The target is a response regulator receiver domain-containing protein from Bacillales: MEKIKVMLVDDNRELLDLMEEYFEDQSDLEVVGKAYNGNECIDFLNETIPDVLVLDIIMPHMDGLAVLSKIKENSKTKSVQVIMLTAFGQEDVTKKAVDLGASYFILKVSVK

The starting binder is a nanobody: QVQLVESGGGLVQAGGSLRLSCAASGSTISNYIMGWYRQAPGKQRELVAVINPFGQTEYADSVEGRSTISSDNAKNTVYLQLSSLKPEDTAVYYCNAQEAIWRPYSDADSYWGQGTQVTVSS

Computed backbone of the complex, before any changes:
């Protein structure tokens, strides 16, 4: 059985390394890419279509909602399952993400 | 769906240390944001520390620098190491598990243990 292909998108490099470790510890998952902003994410998607995209909601320049919208409007990528990374107090942005087609949410916890 | 049992509380002198344990059963802790909360007599329950499945942690200001939350997935157990204890740390300490991944428009389920008493004497 082929592994589920996961792509990770967040501007926090340390978090992406931790998430990669977490997802690859799952025997049925494989991290196929990491992107540190929305533009890198879109560029990756032009070459490779993952099964699941884990996508930070708030990023500089092109935020996660803009990326989500582009993904769901494109026939090649609209079937990608999108999991949004959220933080405490982002309920309004979460509602927008649902309307744009996000499937699930994961809560980020900050490191001091 | 998950049951939580705290242990490791007790009486300790100021300046001392304790390690609290939270043993989980019924589900793996890797599915949850695990947390420690405390409630002193006459006060509201307050956050002490949390850890998510990725290992990110956050601490209340009152315990920052004096506490460490950690997890052991093999034992399905979360720990809280408290050091430099003060009388104001006296409270019942509760373990909490909150679903880490959730669907829109549903509240994430949250589960609590029974609590363990920590008493810090001067």
């Amino acid at each position: 059985m082929e592994k589920i292909k996961v792509m990770l998108v967040d501007d926090n490099r340390e978090l992406l390394d931790l998430m990669e470790e977490y997802f690859e510890d799952q025997s049925d998952l494989e991290v196929v890419g990491k992107a540190y902003n929305g533009n890198e994410c879109i560029d990756f998607l032009n070459e490779t279509i993952p099964d699941v995209l884990v996508l930070d909601i708030i990023m500089p320049h092109m935020d996660g909602l803009a990326v989500l919208s582009k993904i769901k409007e494109n026939s090649k990528t609209k079937s990608v399952q999108v999991i949004m990374l959220t933080a405490f107090g982002q309920e309004d942005v979460t509602k927008k993400a649902v309307d744009l087609g996000a499937s699930y949410f994961i809560l980020k916890v900050s490191v001091k | 769906q998950v049951q939580l049992v705290e242990s490791g509380g007790g009486l300790v002198q100021a300046g001392g240390s304790l390690r609290l344990s939270c043993a989980a059963s019924g589900s793996t802790i890797s599915n949850y944001i695990m947390g420690w909360y405390r409630q002193a007599p006459g006060k509201q329950r307050e956050l002490v520390a949390v850890i998510n499945p990725f290992g990110q942690t956050e601490y209340a200001d009152s315990v920052e620098g004096r506490s460490t939350i950690s997890s052991d997935n093999a034992k399905n157990t979360v720990y809280l190491q408290l050091s430099s204890l003060k009388p104001e740390d006296t409270a019942v300490y509760y373990c909490n598990a909150q679903e880490a991944i959730w669907r829109p428009y549903s509240d994430a389920d949250s589960y609590w243990g029974q609590g363990t008493q920590v008493t810090v004497s001067s």

Residues are numbered sequentially along each chain, not by an antibody scheme. On the target, the site spans helical residues including Leu15, Met19, Tyr22 and Val98, a strand from Tyr104 to Leu107, and the following loop around Val109. The binder's CDR2 meets Leu15, Met19, Tyr22 and that loop, while its CDR3 lies along the strand.

Every structure, gain, loss and tie described here is computed rather than measured. Each mutant is built on and compared with the reference, the best design so far, initially the starting nanobody.

## Position 52

Does arginine in place of the binder's Asn52 favour or disfavour binding? It is predicted to disfavour binding strongly.

Asn52, in CDR2, rests against the target's Val109. The mutant cannot be placed reliably on the target, so its contacts are unknown. A long, charged side chain may fit poorly beside this small hydrophobic residue.

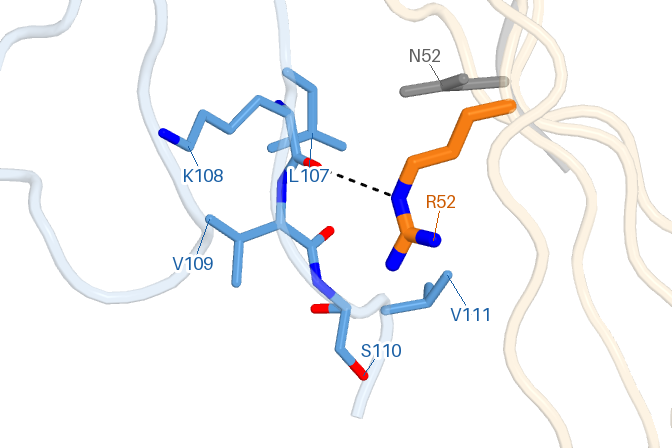
Arginine in place of Asn52 near the target's Leu107 to Val111, with the old side chain gray, the new one orange and target residues blue. Throughout, dashed lines are the polar contacts of just the one model drawn; the text follows the consensus of the predictions, so the two can differ.

## Positions 52, 59 and 104

Would threonine in place of the binder's Asn52, lysine in place of Tyr59 and phenylalanine in place of Pro104 improve, impair or maintain binding? They likely impair it greatly.

Again no dependable model of the complex emerges. In the reference, Asn52 touches the target's Val109, Pro104 in CDR3 touches its Val98 and Phe105, and Tyr59 has no lasting partner. The contact positions are the natural suspects, but no mutation is isolated.

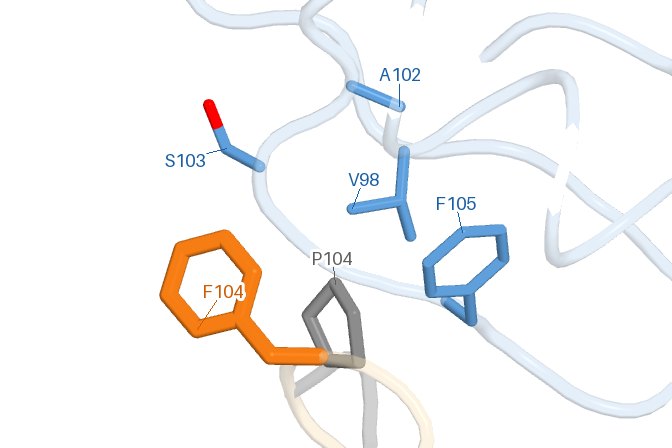
Phenylalanine in place of Pro104, beside the target's Val98, Ala102, Ser103 and Phe105.

## Position 53

Is it true or false that, with aspartate in place of Pro53, the binder no longer binds as well as the reference? True, it is predicted to bind less well.

This CDR2 proline lies against the target's Tyr22, whereas the mutant's placement is uncertain. A carboxylate is costly to shield from water and probably makes a poor neighbour for that aromatic ring.

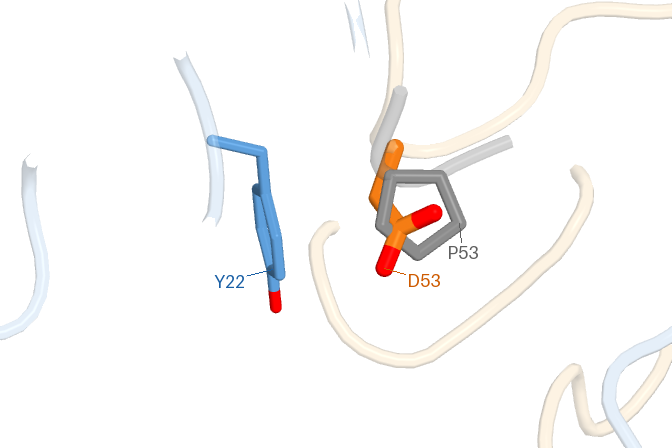
Aspartate in place of Pro53, beside the target's Tyr22.

## Positions 33, 101 and 108

What word describes the effect of valine in place of the binder's Ile33, glycine in place of Ile101 and proline in place of Ala108? Improvement, and a large one in the predictions. This mutant becomes the reference.

Val33 in CDR1 keeps its predecessor's contact with the target's Leu107 and adds Val109. Gly101 in CDR3 gives up most of the isoleucine's packing on the target's Tyr104 and Ile106. Position 108 has no steady contact either way.

The binder's Ala100 gains a backbone-to-backbone hydrogen bond with the target's Leu107, and its Pro104 reaches the target's Ser103. Hydrogen bonds from the binder's Ser30 and Arg103, to the target's Tyr22 and Tyr104 respectively, disappear. Removing a side chain may let CDR3 settle closer to the strand, though the three mutations share the credit.

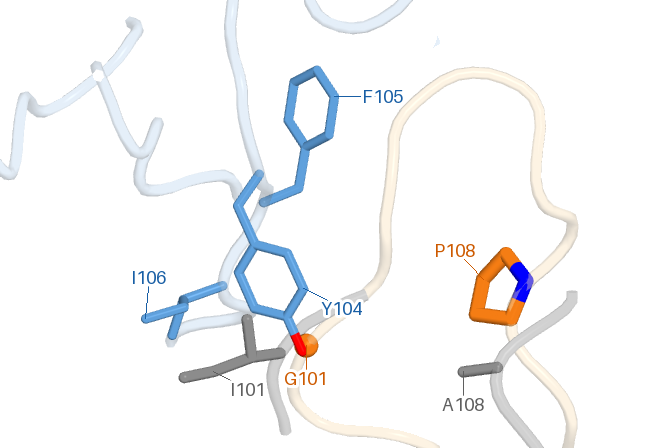
Glycine in place of Ile101 and proline in place of Ala108, with the target's Tyr104, Phe105 and Ile106.

## Positions 52 and 101

Do valine in place of the binder's Asn52 and methionine in place of Gly101 strengthen or weaken the complex? They are predicted to weaken it considerably.

Val52 only grazes the target's Val109, where asparagine packs. Met101 reaches the target's Ile83, Tyr104 and Ile106. The binder's Arg103 regains its hydrogen bond and its Phe54 trades the target's Phe23 for Lys108, while its Val33 loses Val109. The interface appears to shift, and either mutation could be responsible.

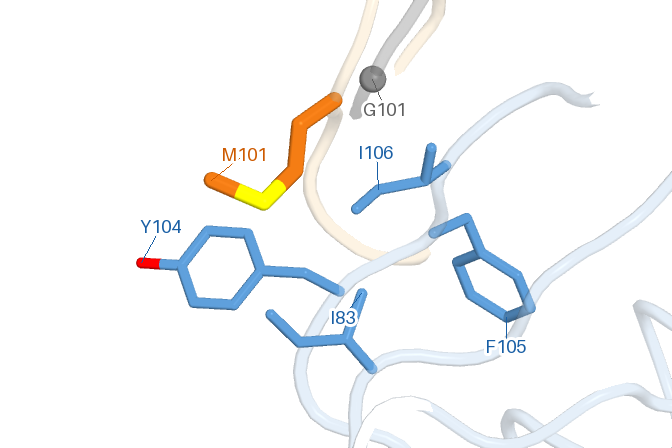
Methionine in place of Gly101, with the target's Ile83, Tyr104, Phe105 and Ile106.

## Position 107

When choosing designs to keep, should we expect worse binding with glutamate in place of the binder's Asp107? No, predicted binding is about the same, and the reference stays.

Neither side chain at this CDR3 position makes steady contact with the target, so a longer residue of the same charge plausibly matters little.

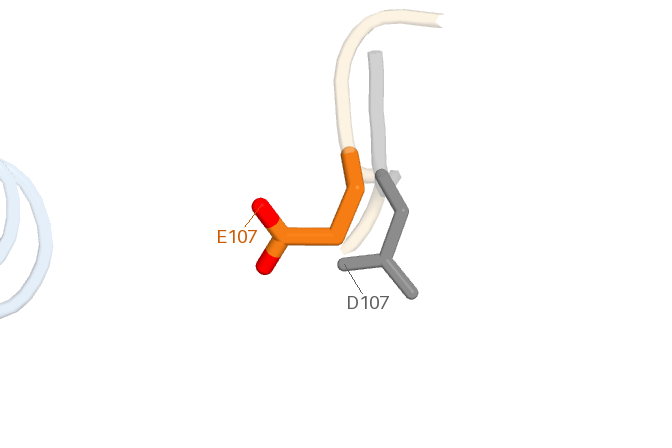
Glutamate in place of Asp107, with no target residue near enough to draw.

## Positions 54 and 56

Do tryptophan in place of the binder's Phe54 and valine in place of Gln56 favour or disfavour binding? They are predicted to disfavour it.

Phe54 in CDR2 sits among the target's Met19, Tyr22, Phe23 and Ile106. Tryptophan adds Leu15 and Leu18 but loses Phe23. Val56 still touches the target's Val109, yet lacks glutamine's hydrogen bond to that residue's backbone and its contact with Leu15. The binder's Gln98 gains packing on the target's Leu107. The bulkier ring, the missing bond or both may explain the decline.

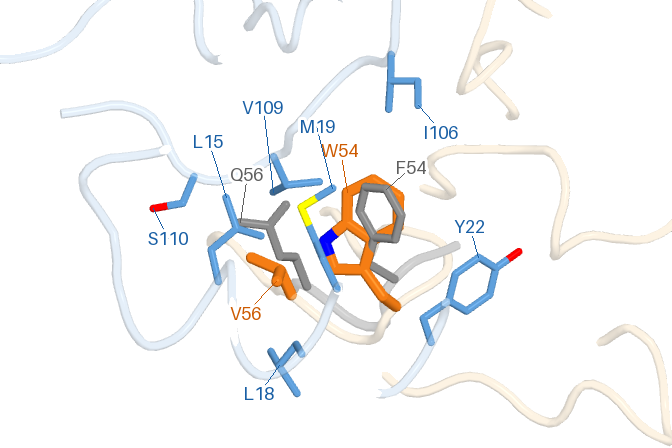
Tryptophan in place of Phe54 and valine in place of Gln56, with target residues including Leu15, Met19, Tyr22 and Val109.

## Positions 98 and 107

Would isoleucine in place of the binder's Gln98 and glutamate in place of Asp107 improve, impair or maintain binding? They likely improve it, and both pass into the new reference.

Gln98 in CDR3 only skims the target's Phe88 and Leu107, whereas isoleucine packs against Phe88. The binder's Glu107 still has no steady contact and is neutral alone. The gain therefore probably comes from putting a hydrophobic side chain beside a hydrophobic patch.

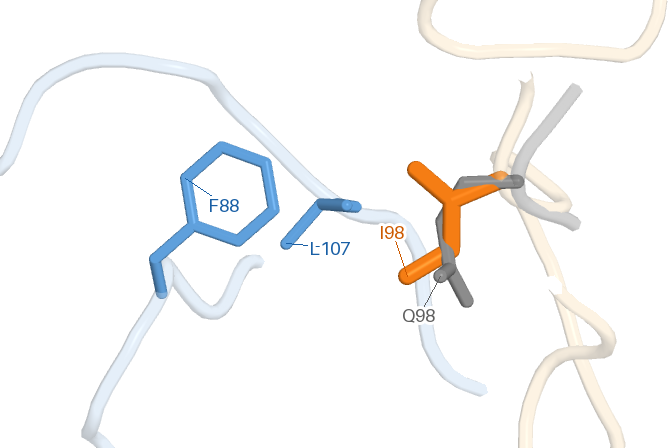
Isoleucine in place of Gln98, beside the target's Phe88 and Leu107.

## Positions 54, 55 and 100

Is it true or false that threonine in place of the binder's Phe54, phenylalanine in place of Gly55 and arginine in place of Ala100 leave it binding less well? True, predicted binding is much poorer.

No reliable arrangement of the complex is found. Threonine is probably too small to fill Phe54's hydrophobic pocket. The other mutations add bulk where Gly55 brushes the target's Leu18 and Ala100 pairs with the backbone of its Leu107. Any of these could contribute.

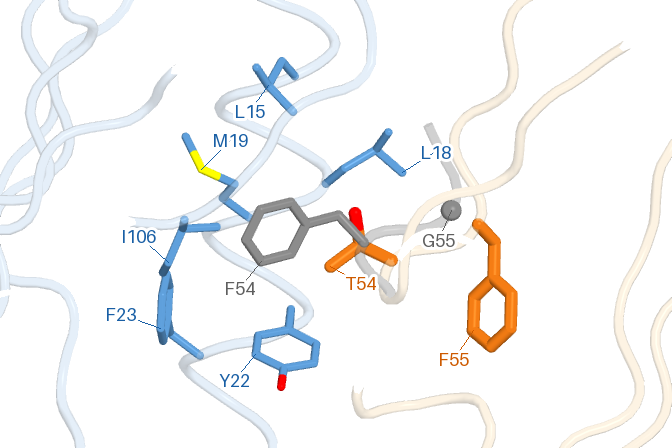
Threonine in place of Phe54 and phenylalanine in place of Gly55, overlaid on the reference pose near the target's Leu18, Met19, Tyr22 and Phe23.

## Positions 58 and 104

What word sums up glutamine in place of the binder's Glu58 and valine in place of Pro104? Decline, according to the predictions.

In CDR2, Gln58 loses most of glutamate's contact with the target's Val109. Val104 keeps proline's partners, the target's Val98, Ser103 and Phe105, and adds Ala102 and a backbone hydrogen bond with Ser103. The binder's Pro53 also packs on the target's Tyr22. These gains do not explain the result, which may reflect looser contact at 58 or the loss of proline's rigidity.

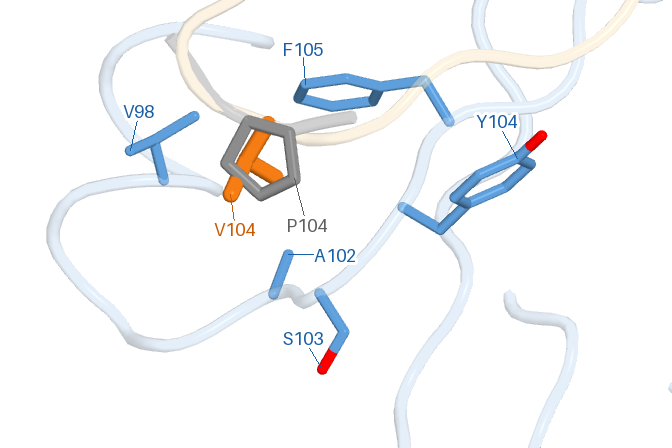
Valine in place of Pro104, with the target's Val98 and Ala102 to Phe105.

## Positions 100 and 104

Do serine in place of the binder's Ala100 and leucine in place of Pro104 strengthen or weaken the complex? They are expected to weaken it markedly.

Ser100 preserves the backbone bond with the target's Leu107. Leu104 keeps the target's Val98 and bonds to the backbone of Ser103, but stops packing on Ser103 and Phe105. The binder's Pro53 again gains Tyr22 on the target. Proline's compact ring may suit position 104 best, although it is never replaced alone.

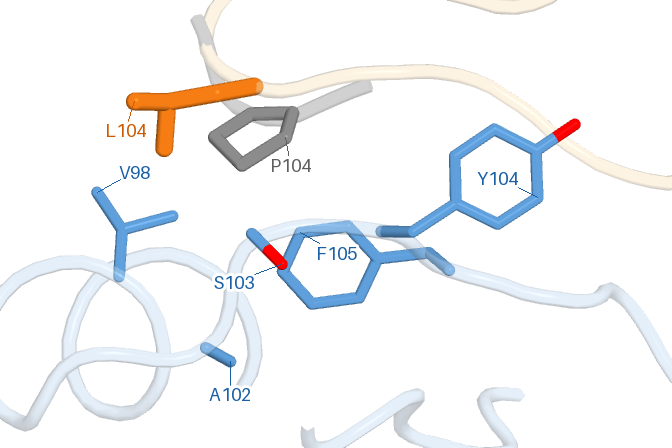
Leucine in place of Pro104, with the target's Val98, Ser103 and Phe105.

## Position 53 again

Should we expect worse binding with leucine in place of the binder's Pro53? No, it is predicted to be about the same, so the reference is unchanged.

Leucine packs on the target's Tyr22, which proline hardly reaches in this reference. However, the binder's Val33 loses contact with the target's Val109, and its Gln56 loses the hydrogen bond there. Gain and losses may cancel.

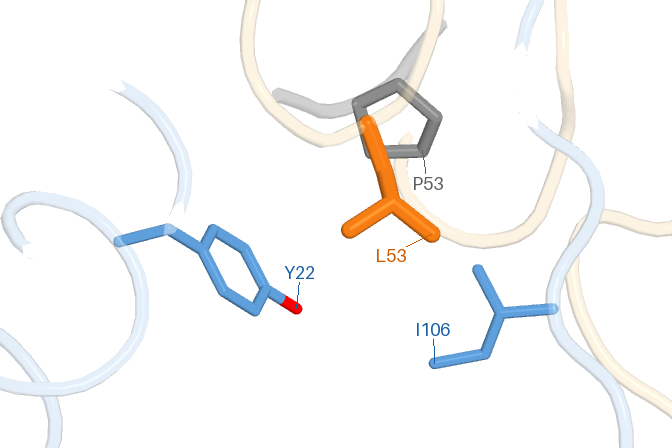
Leucine in place of Pro53, with the target's Tyr22 and Ile106.

## Positions 54, 103 and 105

Do tyrosine in place of the binder's Phe54, leucine in place of Arg103 and tryptophan in place of Tyr105 favour or disfavour binding? They are predicted to disfavour it heavily.

Tyr54 exchanges the target's Phe23 for Leu18, perhaps because its hydroxyl is unwelcome in the hydrophobic pocket. In CDR3, Leu103 packs on the target's Tyr104 as arginine does, but Trp105 loses the contact with Val98. The binder's Val33 also slips from the target's Val109. The blame cannot be apportioned.

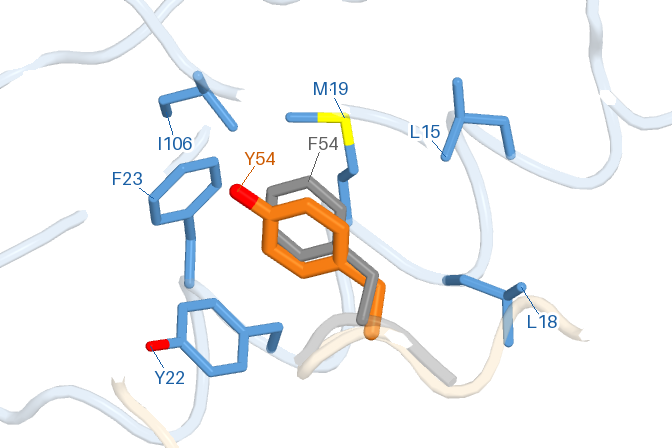
Tyrosine in place of Phe54, with target residues including Leu18, Met19, Tyr22 and Phe23.

## Position 101

Would leucine in place of the binder's Gly101 improve, impair or maintain binding? It likely impairs it severely.

Leucine packs on the target's Ile83, Tyr104 and Ile106, where glycine makes little contact, and the binder's Pro53 gains the target's Tyr22. Added packing alone cannot explain a loss. This single mutation suggests that glycine's small size or backbone freedom matters more, perhaps by letting CDR3 lie comfortably along the strand.

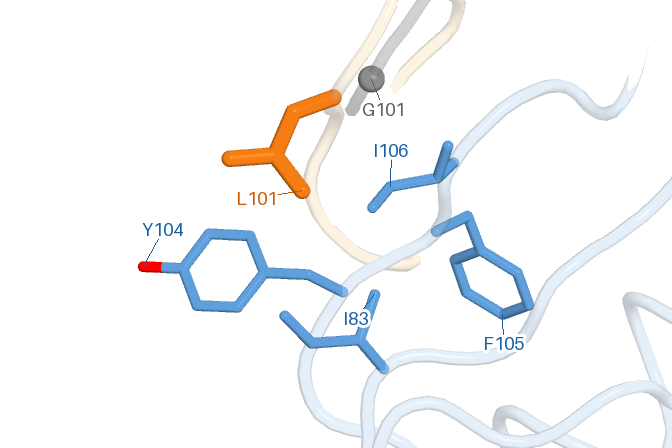
Leucine in place of Gly101, with the target's Ile83, Tyr104, Phe105 and Ile106.

## Position 53 revisited

Is it true or false that, with isoleucine in place of Pro53, the binder falls behind the reference? False, it is predicted to bind better and becomes the reference.

Isoleucine only brushes the target's Tyr22, much as proline does, and also grazes Ile106. The binder's Val33 loses the target's Val109, but Gln56 keeps the hydrogen bond it loses with leucine at 53. The contacts do not clearly account for the gain.

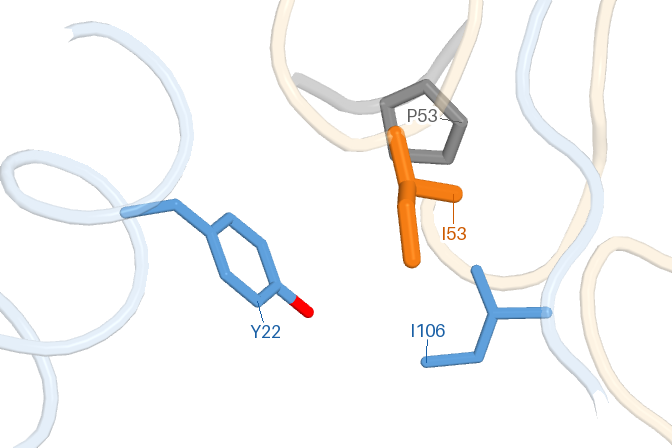
Isoleucine in place of Pro53, with the target's Tyr22 and Ile106.

## Positions 33, 53 and 101

What word fits histidine in place of the binder's Val33, leucine in place of Ile53 and tyrosine in place of Gly101? Decline, predicted to be steep.

His33 adds the target's Val109 to Leu107, and Leu53 packs on its Tyr22, while the binder's Gln56 loses the target's Leu15. In this reference, Gly101's backbone hydrogen-bonds to the target's Tyr104; Tyr101 lacks that bond and packs on Ile106 instead. Losing glycine is a likely contributor, given leucine's effect there, though the other mutations may add to it.

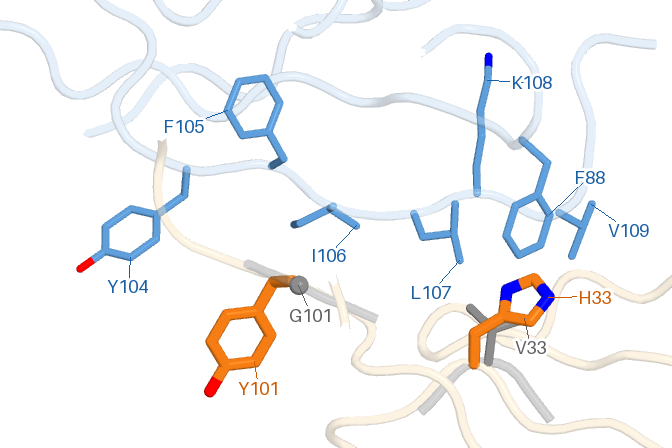
Histidine in place of Val33 and tyrosine in place of Gly101, with target residues including Tyr104, Ile106, Leu107 and Val109.

## Positions 54 and 101

Do tyrosine in place of the binder's Phe54 and asparagine in place of Gly101 strengthen or weaken the complex? They are predicted to weaken it greatly.

Tyr54 again swaps the target's Phe23 for Leu18. Asn101 touches the target's Tyr104 without glycine's hydrogen bond. The binder's Glu58 gains the target's Ser110, but its Gln56 loses the bond to Val109. Both mutations may disturb the fit, and their effects cannot be separated.

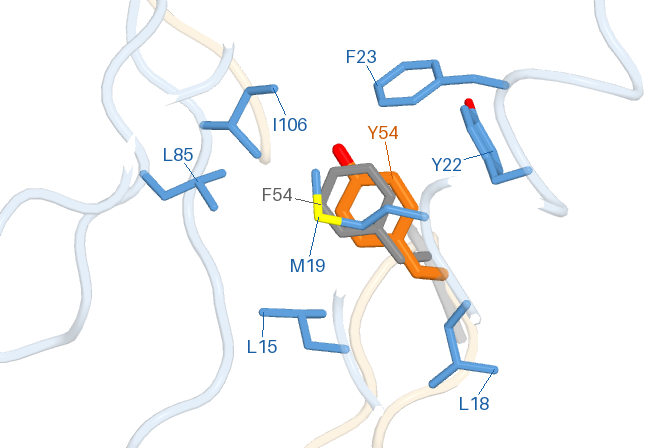
Tyrosine in place of Phe54, with target residues including Leu18, Tyr22, Phe23 and Ile106.

## The resulting design

The best design overall is the reference that acquires Ile53: QVQLVESGGGLVQAGGSLRLSCAASGSTISNYVMGWYRQAPGKQRELVAVINIFGQTEYADSVEGRSTISSDNAKNTVYLQLSSLKPEDTAVYYCNAIEAGWRPYSEPDSYWGQGTQVTVSS

It carries Val33, Ile53, Ile98, Gly101, Glu107 and Pro108. Its interface is modelled with confidence, and its predicted binding is far better than the starting nanobody's.

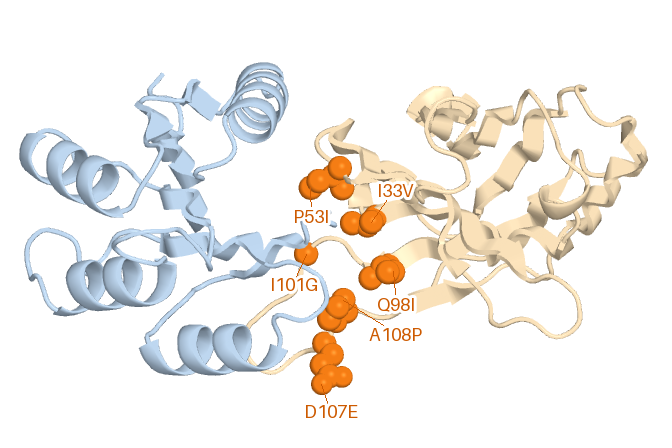
The final complex, with the target pale blue, the binder pale orange and side chains that differ from the start as orange spheres.

The predictions favour a CDR3 that follows the target's strand closely. The binder's Ala100 and Trp102 pair through their backbones with the target's Leu107 and Phe105, and its Gly101 bonds to the target's Tyr104. Trp102's large ring covers the target's Thr86 and Phe105 to Leu107. Hydrophobic Val33 and Ile98 on the binder both meet the target's Leu107 in this model, and its Pro104 and Tyr105 cover the target's Val98.

In CDR2, they favour phenylalanine at 54 for the target's Met19, Tyr22, Phe23 and Ile106, with isoleucine beside it at 53. The binder's Val50, Asn52, Gln56 and Glu58 surround the target's Val109, with glutamine's amide supplying a hydrogen bond to its backbone.

The clearest things to avoid in the binder are arginine at 52, aspartate at 53 and leucine at 101, each predicted to be harmful alone. Every other replacement tried for Asn52, Phe54, Gly101 or Pro104 also accompanies poorer predicted binding, though always alongside other mutations.